# Reshaping a minibinder against a Bacillus DUF3231 protein

The target is a DUF3231 family protein from Bacillus.

Target sequence: MLHYGEVFDIWSYLLAAQGAIASHQVFMNHTGDEDLKKFLESLIENDINSEIEELKTLLKVNGVALPPAPPERPVASIEDIPPGARINDAEIAAAVATGLAAGLVTCSQVMG

Starting binder: MRDRLIRVLMDGLRLVKEKRRERRRRGRPPGPDNWADAFVDVTARILGAGTDNPEVRRLLREVLRD

Modelled complex:
């Protein structure tokens, strides 16, 4: 049985993970670097999706309603993105690294 | 979850180190292909600031190794 604090932490993490899918799909639409694009695709398919399914299962077995998920972002050509709305590869890499590294630090801390 | 995040970070670091090695072989200075440098820099800053956990510190040493 999960405590209220644990439920909120899991619920909040699931909300953020679902948002990360949408944001990483936007990143994939921006980059022309095939190595970066493949990394983003693999991150979604092999890591984020698995995490979401595990968290959904945990909330459901505890009788907790799931958070809302933002819509997925369809594939788009960079030419259709206005220049002021574009983000470059360094900004994408920084955002991805921030999420991964901060997540790891958070998971490694003990909260007592 | 932690083991998964470590695996994903190591995969990203391997990709980044390969890209930086390729640039050195071609005689290119650090610069215009900044996403590899940005990935390493942000990862190192966050891991270095975040914890004294032994596994995280081991990962940080790997991040900083050329």

Everything said here about binding is inferred from predicted structures, and nothing has been measured.

## L5→M

We begin in the binder's first helix, where L5 rests against target G103 and L104. With methionine here, the mutant ranks about level with the starting design, which remains our working design. M5 keeps those neighbours and reaches target C107, while binder L9 lets go of target L100. The gain and the loss may simply cancel.

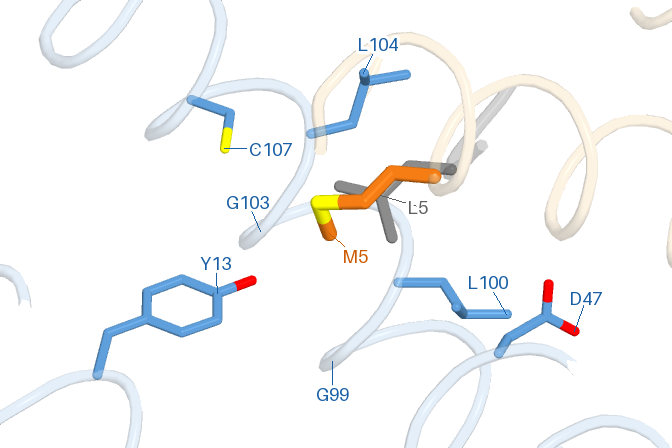
L5→M near target G103, L104 and C107, with the old side chain in gray, the new one in orange and target residues in blue. Dashes in these pictures mark polar contacts in a single prediction; some don't hold up in repeat predictions, and the text doesn't count them.

## F39→M

In the second helix, binder F39 lies over target A93, A97 and L100. Putting methionine there is predicted to impair binding severely, so phenylalanine stays. The mutant has no reliable docked arrangement, which leaves us no new contacts to read. Perhaps a flexible chain cannot cover this nonpolar patch as a broad, rigid ring does.

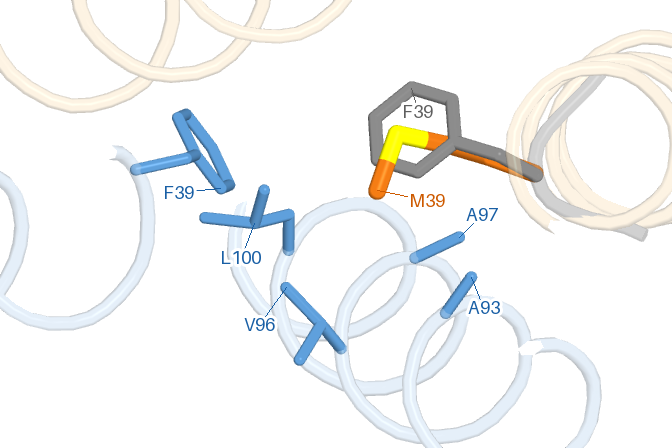
F39→M, with target F39, A93, A97 and L100.

## G48→A

Binder G48, later in the second helix, makes no consistent contact with the target. The alanine mutant ranks worse, and we keep glycine. A48 stays clear of the target too, so the contacts offer no explanation.

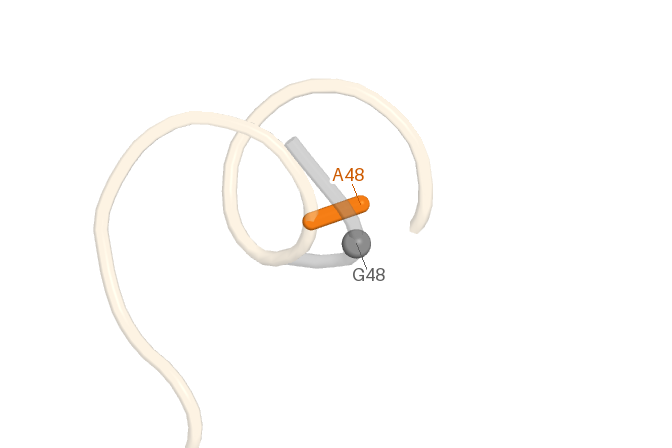
G48→A, with no target residue near enough to draw.

## V8→A

Back in the first helix, binder V8 touches target F39, L43, D47 and L100. When we trim it to alanine, the modelled interaction gets stronger, and this mutant becomes the working design.

Of those partners, A8 keeps only L100, while binder R2 now meets target C107. Why would a smaller residue help? The branched valine may crowd the interface, and alanine also suits a helix better.

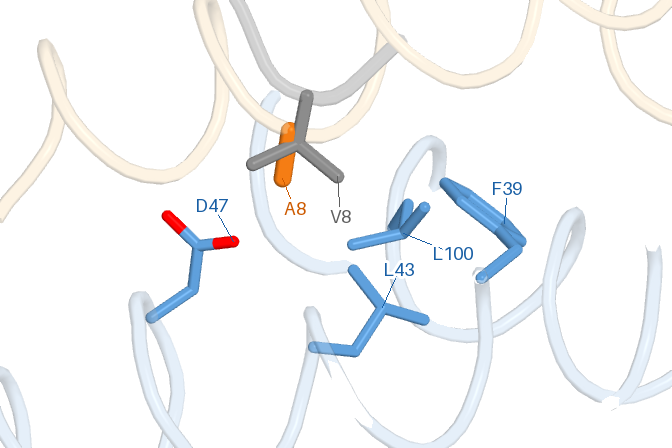
V8→A, facing target F39, L43, D47 and L100.

## L47→F

Binder L47, in the second helix, leans on target A101. Phenylalanine here is predicted to impair binding, and we leave it behind. The ring finds no partner beyond A101, and target E51 trades its contact with binder R4 for one with binder L5. The extra bulk may nudge the binder without covering useful new surface.

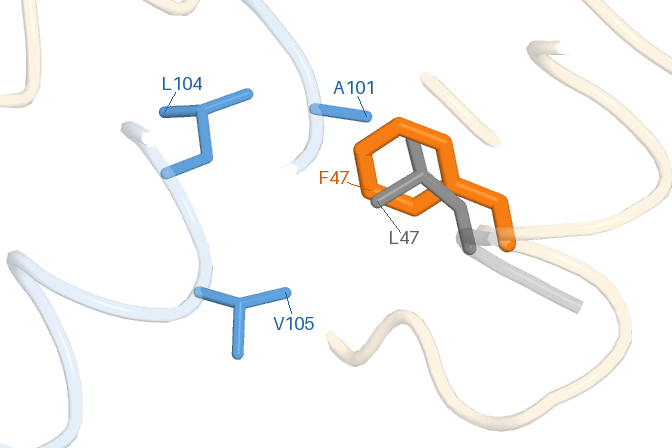
L47→F, beside target A101, L104 and V105.

## V42→T

Binder V42 sits in the middle of the second helix, against target A94, A97 and T98. Threonine leaves the ranking essentially unchanged, so the working design keeps valine. T42 touches the same residues. The two side chains have nearly the same shape, which apparently matters more here than swapping a methyl for a hydroxyl.

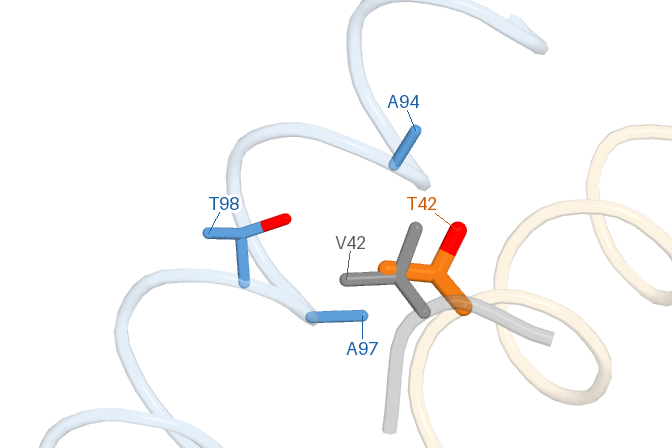
V42→T, against target A94, A97 and T98.

## A38→V

A turn earlier, binder A38 touches only target A90. The valine mutant ranks better, and we carry it forward alongside V8→A.

V38 spreads across target A90, A93 and A94, while binder F39 gives up A93. Those alanines have short side chains, and valine probably fills space above them that a lone methyl leaves empty.

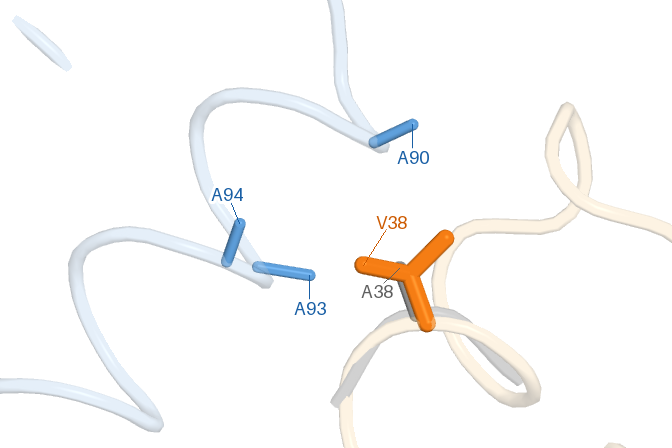
A38→V, over target A90, A93 and A94.

## D66→A

Binder D66 is the last residue of the chain and has no lasting contact with the target. Replacing it with alanine is predicted to improve binding, so it joins the working design.

A66 does not engage the target either. Elsewhere, binder R2 exchanges its contact with target C107 for a hydrogen bond to the backbone of target G112. Binder V56 meets target L104, and binder W35 lies less closely against target D33. Removing a negative charge might help against this acidic target, but any effect is indirect.

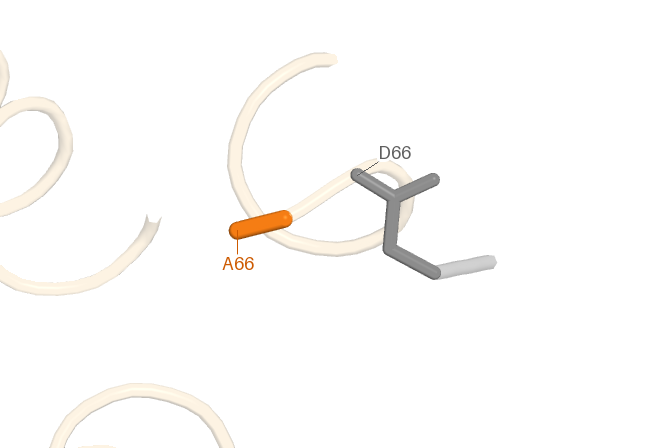
D66→A, with the old binder laid onto the new pose and no target residue close enough to show.

## F39→L

In the working design, binder F39 now touches target A97 and the target's own F39. With leucine, the modelled interaction gets much weaker, and the ring stays. L39 only grazes target F39, A93 and A97, and binder L9 loses target L100. Taken with the methionine mutant, this suggests that being hydrophobic is not enough: the site seems to need the ring's size and flat shape.

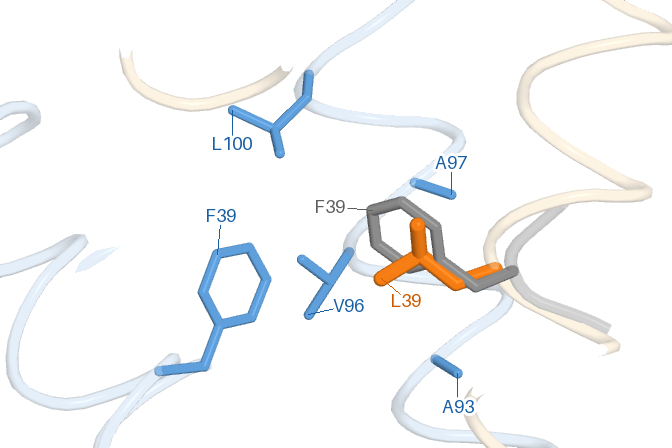
F39→L, near target F39, A93, A97 and L100.

## M1→H

At the binder's N-terminus, M1 nestles among target Y13, E51, L55, C107 and M111. The histidine mutant ranks far worse and is dropped. H1 holds on to just E51 and M111. Binder R4 gains a salt bridge to target E51, but binder R2 loses its hydrogen bond to target G112. A stiff, polar ring probably cannot follow this largely nonpolar hollow as methionine does.

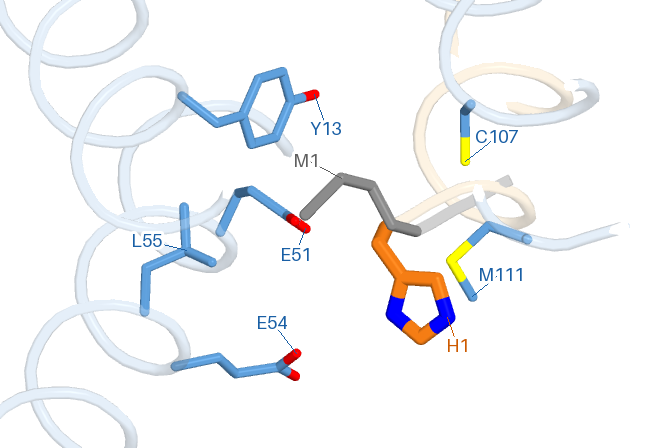
M1→H, among target Y13, E51, L55, C107 and M111.

## L15→F

Binder L15, in the first helix, lies against target D35 and F39. Phenylalanine is predicted to impair binding greatly, so we keep leucine.

F15 adds target K38, but binder M1 loses target E51, C107 and M111. Binder D11 and E22 also come close to target D47 and D35, respectively, putting like charges together. The larger ring seems to shift the whole helix.

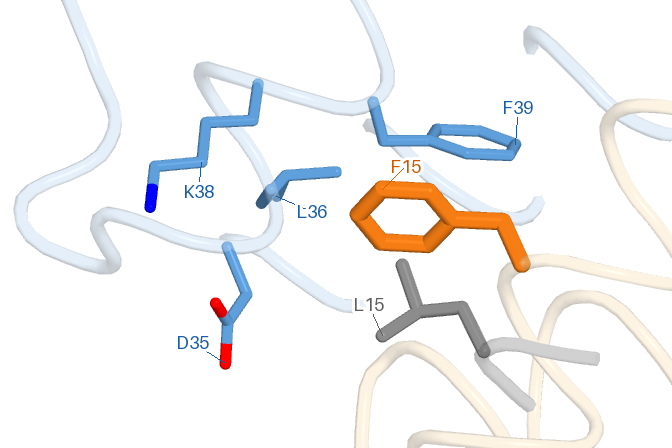
L15→F, next to target D35, K38 and F39.

## V38→P

We return to binder V38, which in the working design covers target A90 and A94. With proline the ranking falls a long way, and valine remains. P38 touches only A90, and binder V56 comes away from target L104. Alanine also reached only A90, so lost coverage may be part of the cost. Proline also lacks a backbone NH and could distort the helix.

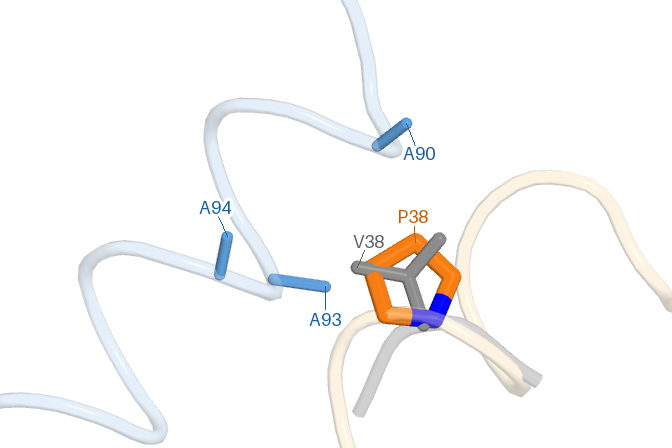
V38→P, over target A90, A93 and A94.

## K19→F

Binder K19, in the first helix, forms salt bridges with target D33 and D35. The modelled interaction becomes far weaker with phenylalanine, and we retain lysine. F19 touches target D35 and F39, but it has no charge to offer the aspartates. Binder D11 also approaches the like-charged target D47. Losing the salt bridges is the likeliest cause, since they may hold this end of the helix in place.

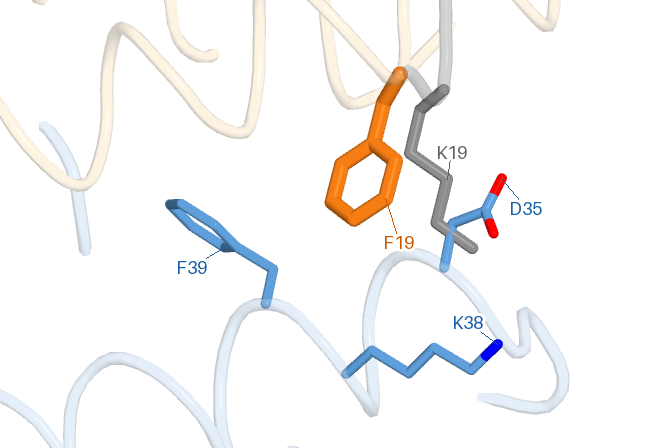
K19→F near target D35, K38 and F39, with the old binder laid onto the new pose.

## I46→S

Binder I46, in the second helix, covers target T98 and A101. Serine ranks worse and is not kept. S46 loses T98 and only brushes A101. A small polar side chain probably leaves bare the surface that isoleucine buries.

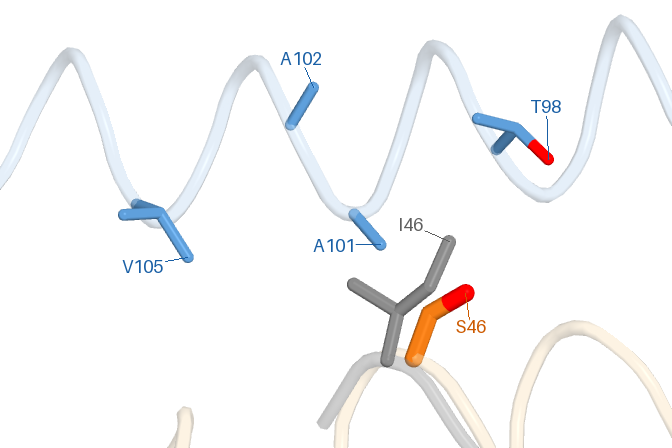
I46→S, facing target T98, A101, A102 and V105.

## L5→F

Binder L5 still rests on target G103 and L104. Phenylalanine makes little difference to predicted binding, so the working design stands.

F5 additionally reaches target Y13, L100 and C107. Meanwhile, binder M1 loses target L55 and M111, and binder R2 loses its hydrogen bond to target G112. As with methionine, a wider reach at position 5 seems to be paid for nearby.

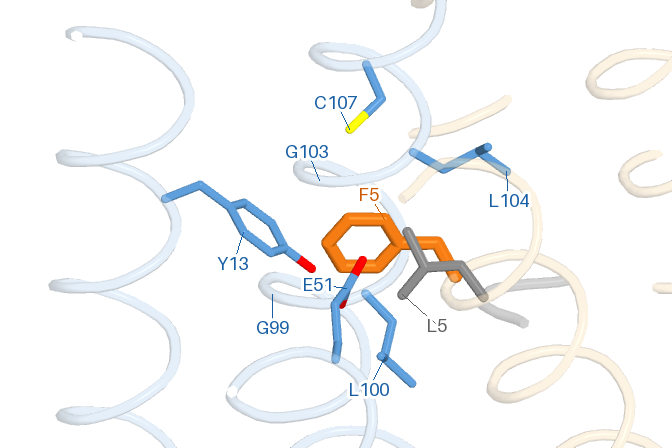
L5→F, near target Y13, L100, G103, L104 and C107.

## I46→V

Now we shorten binder I46, the partner of target T98 and A101, to valine. This mutant ranks about the same, and isoleucine stays. V46 touches target A101 and A102, while target L104 exchanges binder R2 and I6 for L9 and L59. Set beside serine, this suggests that a branched, nonpolar side chain matters more than its exact length.

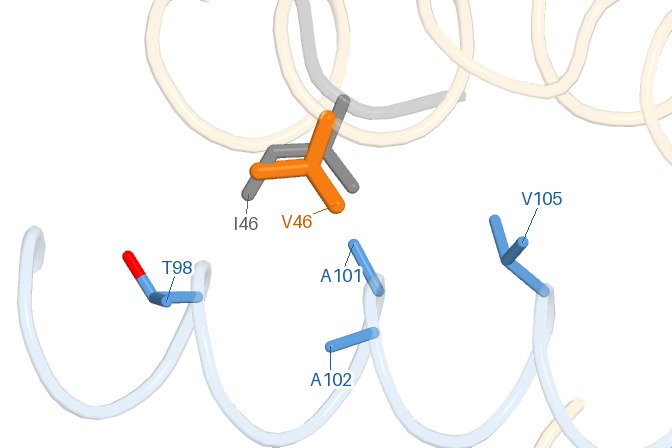
I46→V, facing target T98, A101, A102 and V105.

## The design with V8→A + A38→V + D66→A

The best design overall carries V8→A + A38→V + D66→A. It ranks far better than the start, and its interface is predicted with confidence.

Final binder: MRDRLIRALMDGLRLVKEKRRERRRRGRPPGPDNWADVFVDVTARILGAGTDNPEVRRLLREVLRA

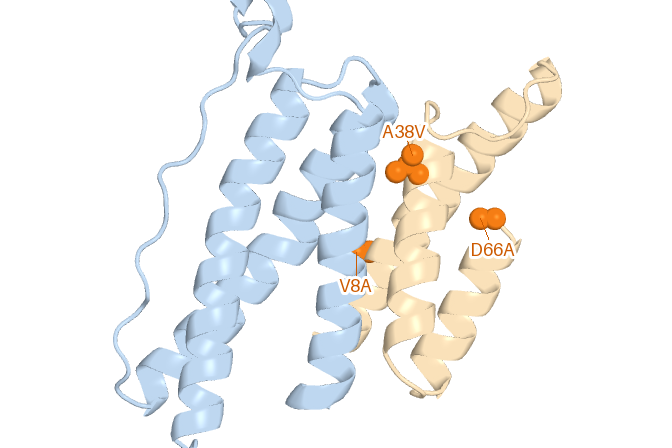
The whole final complex, with the target in pale blue, the binder in pale orange and the side chains that differ from the start as orange spheres.

So what does this target want from a binder? The predictions favor nonpolar side chains fitted closely to the alanine-rich target helix running from A90 to L104. On the binder's second helix, that means valine at 38, phenylalanine at 39, valine or threonine at 42, isoleucine or valine at 46, and leucine at 47.

At the binder's N-terminus, they favor methionine in the hollow by target Y13, L55 and M111. Along the first helix, they favor alanine at 8, leucine at 15, and a positive lysine at 19 facing target D33 and D35. Binder position 5 accepts leucine, methionine or phenylalanine. Binder R4 pairs with target E54 and binder W35 hydrogen-bonds to target D33, though neither is varied here. Away from the interface, glycine at 48 and alanine at 66 are preferred, for reasons that remain unclear.

The predictions argue against aromatic rings at binder positions 15, 19 and 47, histidine at 1, proline at 38, serine at 46, and exchanging the ring at 39 for leucine or methionine. Above all, they favor side chains that fit their own site without dislodging the rest of the binder.